The target was an FHA domain-containing protein from the tapeworm family Hymenolepididae, and the sequence used may represent a single domain of it. Its binding site was made mostly of loops, with a small helical part, and mixed aromatic side chains with polar and acidic ones.

Target sequence: MTVLRLHWIGNLVMDCRFPESILSKVSDIYRPKVMEFPKNQEEVKIGREDSNSVNDFNLESCIYRPLITQHHATVKRTPNGKFELHDHSLNGTFVNYTRIGESVILRNDDIVCFGCFDSFGVEPGERVSGFPWDQKYVVYFGPPEDDPFMDDADNDQ

Starting design, a helical minibinder of 66 residues: SSAYFKLLSLIEKGMEEQAKKKGPESEHKYFVLRLLKIVLIKKYEEGKLNDKVMQRIFNVVVDVMQ

A model of the two together, with the target as the first chain:
Amino acid sequence: MTVLRLHWIGNLVMDCRFPESILSKVSDIYRPKVMEFPKNQEEVKIGREDSNSVNDFNLESCIYRPLITQHHATVKRTPNGKFELHDHSLNGTFVNYTRIGESVILRNDDIVCFGCFDSFGVEPGERVSGFPWDQKYVVYFGPPEDDPFMDDADNDQ
Amino acid sequence: SSAYFKLLSLIEKGMEEQAKKKGPESEHKYFVLRLLKIVLIKKYEEGKLNDKVMQRIFNVVVDVMQ
């Protein structure tokens, strides 16, 4: 039994222009804390929400709305039980700070980032370093009971 | 190149204009323009700045300044 989860590790404080009084509501809109691939689906759609957009997970840039494309990325289950991340974006999808081409197989501990200004003129296989990353995730791929990002209650004390 | 310095000057002028305004919207626009300045300078220093990259940066600057 193996799950794929993307855990949010980005930064919203420097990137958010909303008043503190509504920041928690905006932060919930901007990024899911966990994107888990459902057992009963062959693919998951990730992108910016618009009136009629259909994504499984909605991402909103607090830096500049167009950085995230409406149909930004998909993750597809492969026949051999792996997961393939596909890029459809204008401003890039990145694995370990490297712009992916059409697709890449996700591995445990990969860092996935969606959209940045530093992507301009960056070709697949080239690296970026952007300030700041609001849409940054770490991949967990393995048994659900072994996910270190799901069990932090004892460490929060 | 001359185009690089013109674009850099445009961003800096935009930042100066936003710094004179008040409110969270102008503060955010200043922040975005500062990020674009950092990206522009980085691309120039790395030798990766071309007409297409400059046009994309310019288009974001214009959009932000509306």

The binder's second and third helices lay against a surface that included the target's Y64, F117, D118, F120 and F131. All structures and changes in binding described here were computed, and none was measured in a laboratory. Each step made one swap in the template, meaning the best design up to that point.

The first swap was S to R at position 2, in the binder's first helix, where the serine had no lasting contact with the target. Predicted affinity rose, and this design became the template. The arginine made no lasting contact either, so the interface offered no explanation for the gain.

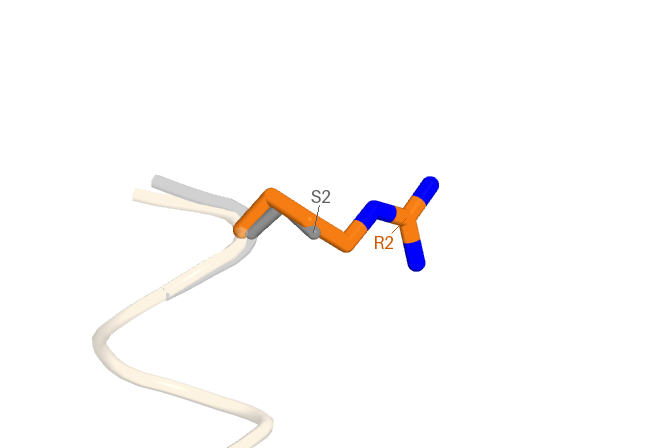
S to R at position 2, with the old binder overlaid on the new pose, the old side chain gray and the new one orange; target residues, blue in these close-ups, are too distant to appear here. These views use one predicted model apiece and draw its polar contacts as dashes; the text follows the consensus of the predictions, so the two can differ.

Next came K to I at position 42, in the second helix. The lysine had lain against target D118, forming a salt bridge with it and a hydrogen bond to target S129. Predicted affinity fell sharply. Isoleucine touched target F131 instead, a nonpolar contact that apparently could not make up for the lost charge pairing and hydrogen bonding.

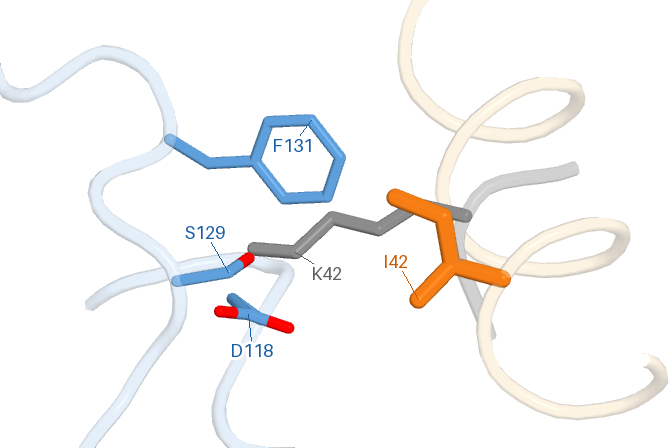
K to I at position 42, with target D118, S129 and F131.

The third step changed L to F at position 36, where the leucine rested on target F117. The result was a steep fall in predicted affinity, and the binder could no longer be placed with confidence. The larger, rigid ring may not have fitted the space beside F117.

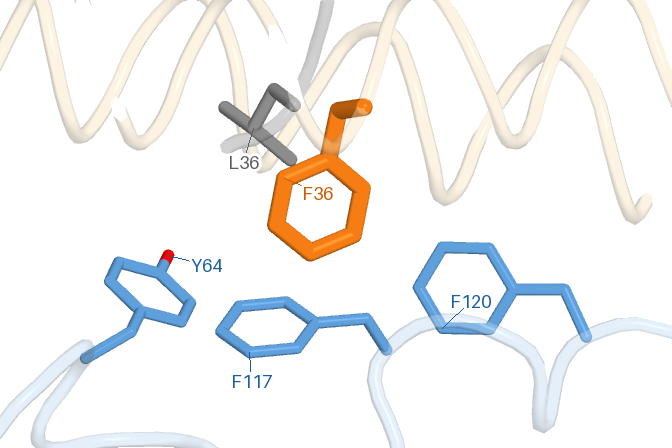
L to F at position 36, with target Y64, F117 and F120.

In the swap of K to R at position 43, the outgoing lysine had a salt bridge to target D118 and hydrogen bonds to the backbone of target D118 and F120. Predicted affinity rose, making this the new template. Arginine kept those bonds and also lay against target G121, while binder K48 gained a salt bridge to target E126. The broad guanidinium group, able to donate hydrogen bonds in several directions, probably suited this cluster of acceptors.

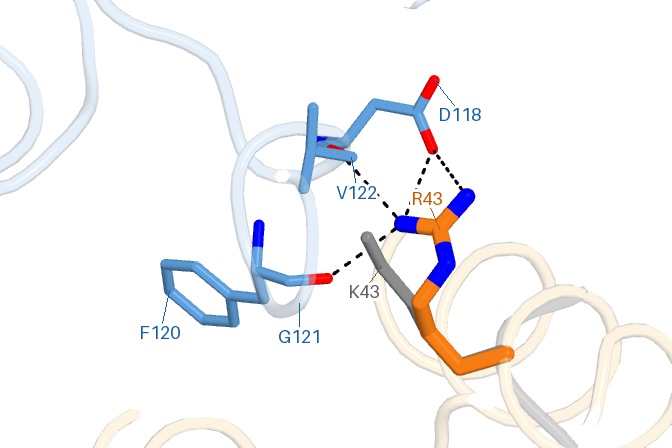
K to R at position 43, with the old binder overlaid on the new pose and target D118, F120, G121 and V122 shown.

The next swap, L to W at position 35, replaced a leucine that touched both F117 and F131 of the target. Predicted affinity fell. Tryptophan lay against target G130, F131 and P132 but not F117. Binder I38 also lost its contact with F131, and binder H28 its hydrogen bond to the backbone of target R17. The indole was probably too bulky to sit between the phenylalanines as leucine had.

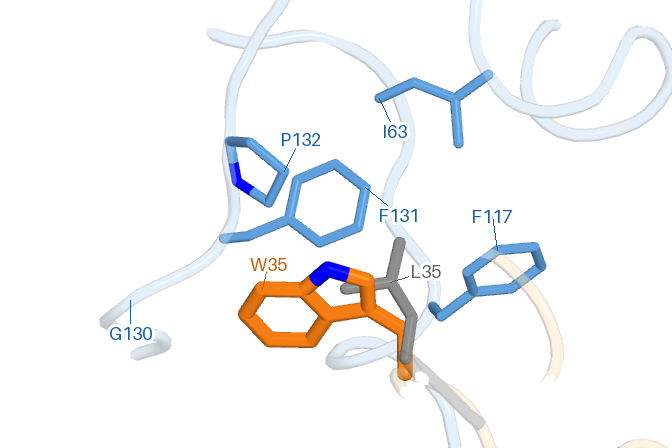
L to W at position 35, with target I63, F117, G130, F131 and P132.

V to A at position 32 shortened another side chain that met target F117. A large fall in predicted affinity followed, with no reliable binding pose. The valine's branched methyl groups were presumably needed to complete the nonpolar surface around that ring.

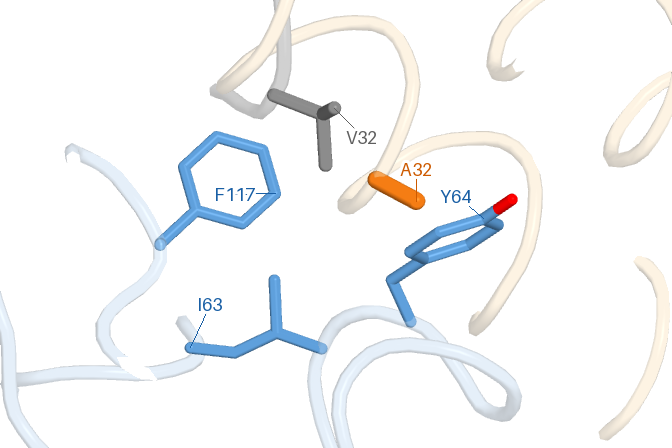
V to A at position 32, with target I63, Y64 and F117.

In the third helix, the swap was R to K at position 56. The arginine had touched target L90 and F120 and hydrogen bonded to target N91. Predicted affinity held about level, and the template was kept. Lysine retained only the contact with F120, suggesting that the links to L90 and N91 contributed little.

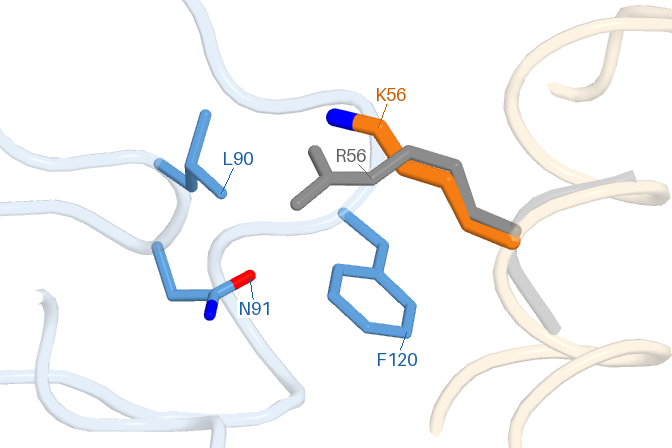
R to K at position 56, with target L90, N91 and F120.

K to R at position 37 involved a second-helix residue with no persistent target contact. Predicted affinity hardly moved, so the lysine stayed. Arginine likewise found no partner. Binder H28 lost its bond to the backbone of target R17, evidently at little cost.

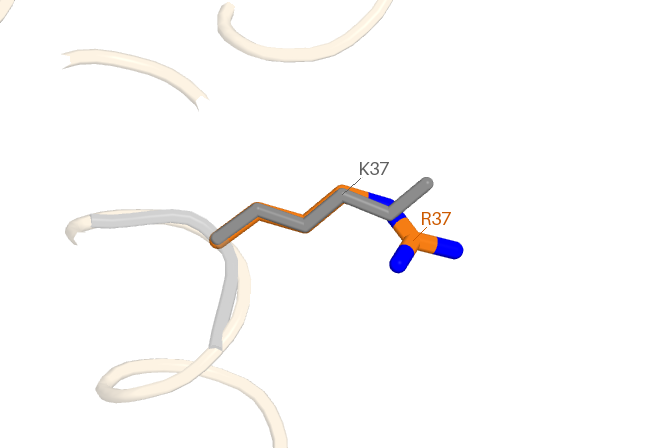
K to R at position 37, with no target residue near enough to draw.

The following step made the swap I to T at position 38, where the isoleucine leaned on target F131. Predicted affinity rose, and the threonine was carried into the template. It still touched F131, while binder V39 lost contact with target F117 and the bond from binder H28 to target R17 disappeared. These changes did not account for the gain, although they suggested that a smaller, partly polar side chain was enough here.

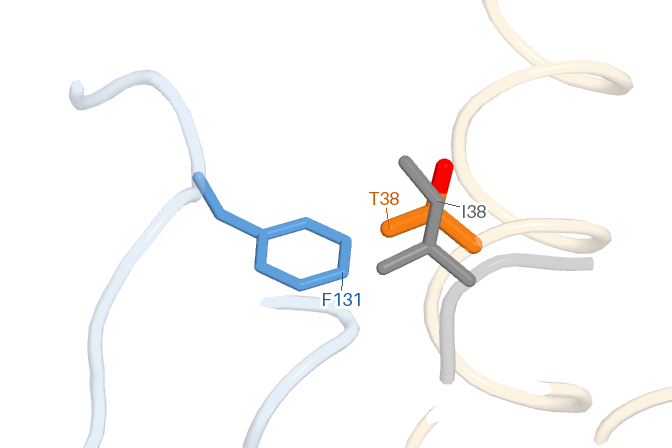
I to T at position 38, with target F131.

K to N at position 42 returned to the lysine that linked target D118 and S129. Predicted affinity fell. Asparagine only grazed those residues, and although binder V39 regained target F117, binder V64 parted from target Y64. Together with the isoleucine result, this implied that the position needed reach and positive charge, which a short, neutral amide could not supply.

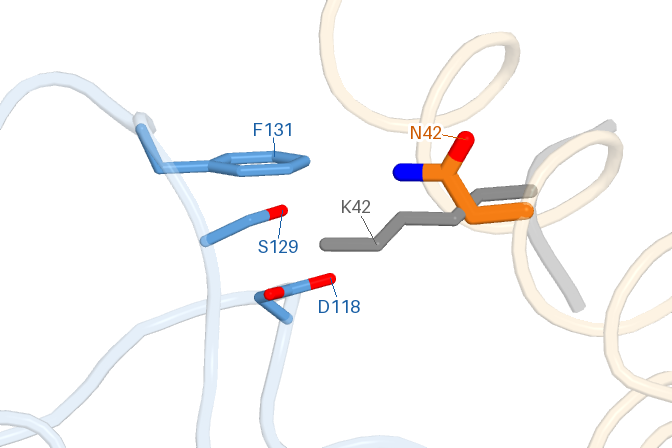
K to N at position 42, with target D118, S129 and F131.

Then came I to F at position 57, a third-helix residue in contact with target F120. This swap lowered predicted affinity. Phenylalanine still met F120, but the second helix rearranged its contacts: binder T38 and V39 left target F131, L35 left target P132, and V39 now touched target F117 and D118. The extra bulk may have shifted the helices into a poorer fit.

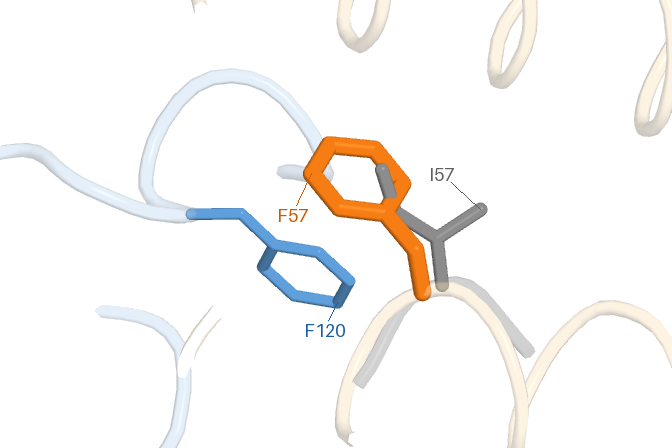
I to F at position 57, with target F120.

K to Y at position 48 altered the loop between the second and third helices, where the lysine paired with target E126. Predicted affinity dropped steeply. Tyrosine made no stable contact, and binder K42, R43 and V64 lost their packing against target D118, G121 and Y64, respectively. The salt bridge had probably helped to hold this edge of the interface in place.

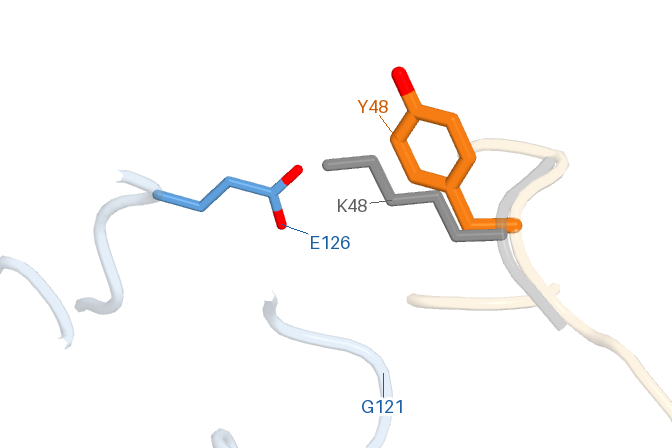
K to Y at position 48, with target G121 and E126.

The swap V to Y at position 60 replaced a valine nestled among target Y64, F117 and F120. There was a large fall in predicted affinity. Tyrosine kept Y64 and F120, reached target P66 and hydrogen bonded to target N91, but it lost F117. Binder E27 also came close to the similarly charged target D15. The ring was probably too large for the hollow that valine had filled, and its new contacts did not compensate.

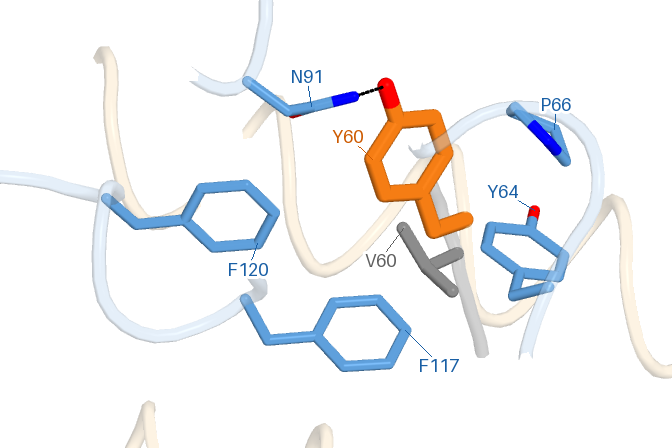
V to Y at position 60, with target Y64, P66, N91, F117 and F120.

With L to R at position 36, the leucine on target F117 was exchanged for a long, charged side chain. Predicted affinity fell heavily, and no dependable pose emerged. Arginine, like phenylalanine, may have been too large, with the added cost of bringing charge into a nonpolar contact.

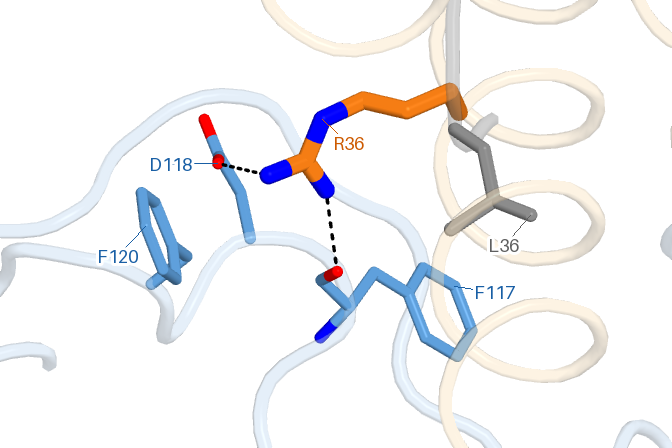
L to R at position 36, with target F117, D118 and F120.

L to G at position 36 removed that same side chain from target F117 altogether. Here too, predicted affinity fell a long way. Glycine had no consistent contact with the target. Binder V39 now touched target F117 and F120, and V32 touched target Y64, while R43 left target G121. Glycine probably left a gap and may have weakened the helix. Taken together, the swaps here pointed to a need for a nonpolar side chain of about leucine's size and shape.

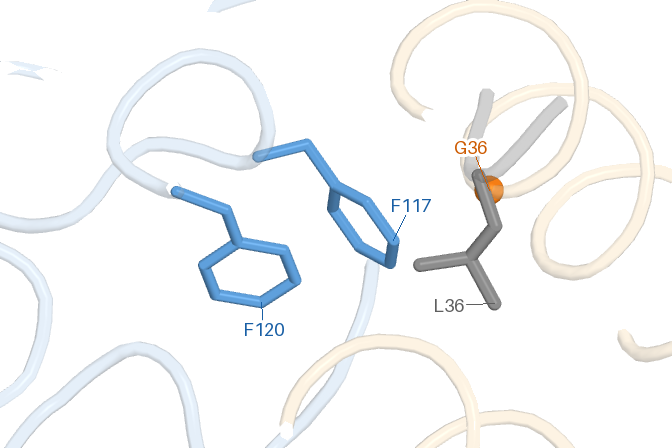
L to G at position 36, with target F117 and F120.

Another step tried K to H at position 48, again replacing the partner of target E126. The fall in predicted affinity was severe. Histidine did not engage the target, and binder K42 lost its packing on target D118 and its bond to the backbone of target S129. Being shorter than lysine and mostly uncharged at neutral pH, histidine was apparently no more able than tyrosine to stand in for the salt bridge.

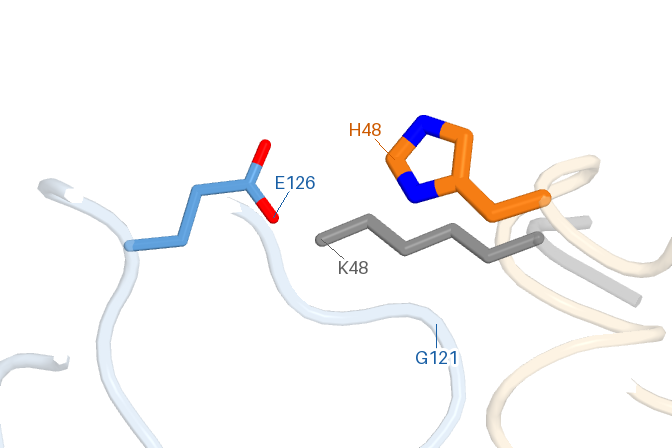
K to H at position 48, with target G121 and E126.

P to L at position 24 changed a residue near the start of the second helix that only brushed target F18. Predicted affinity was essentially unchanged, and the template stood. Leucine made contact with target R17, F18 and P19, but this extra packing at the rim seemed to add little.

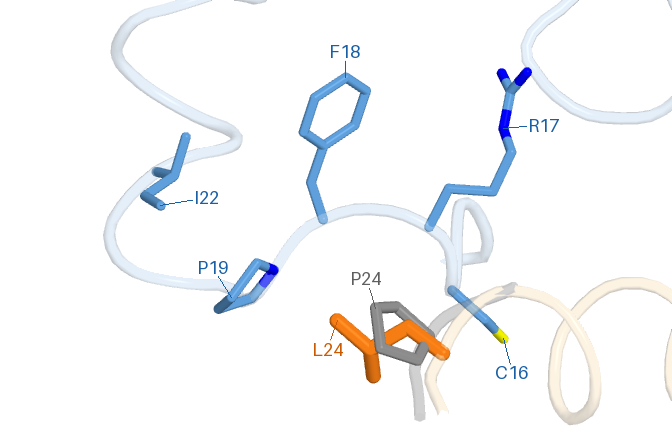
P to L at position 24, with target C16, R17, F18, P19 and I22.

The best design overall carried S to R at position 2, K to R at position 43 and I to T at position 38. Its predicted affinity was far above that of the starting design, and its interface was modelled with confidence.

Final design: SRAYFKLLSLIEKGMEEQAKKKGPESEHKYFVLRLLKTVLIKRYEEGKLNDKVMQRIFNVVVDVMQ

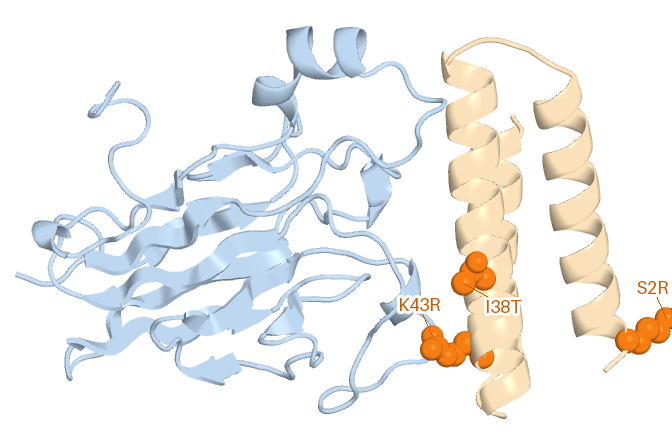
The whole final complex, with the target in pale blue, the binder in pale orange and the side chains that differ from the start as orange spheres.

For this target, the predictions favored compact aliphatic side chains against the aromatic patch. Binder V32, L35 and L36 covered target F117, I57 met target F120, and V60 sat among target Y64, F117 and F120. Larger aromatic residues were disfavored at positions 35, 36, 57 and 60, as were smaller ones at 32 and 36 and arginine at 36. Beside target F131, threonine was preferred to isoleucine at position 38.

Next to that patch, the predictions favored long, positively charged side chains: lysine at 42 for target D118 and S129, arginine at 43 for D118 and the nearby backbone, and lysine at 48 for target E126. Every neutral replacement tried at 42 or 48 lowered predicted affinity. Positions 24, 37 and 56 tolerated the swaps tested, and arginine at position 2 was favored for no visible reason. Keeping the close nonpolar fit and the salt bridges appeared to matter more than reaching additional target residues.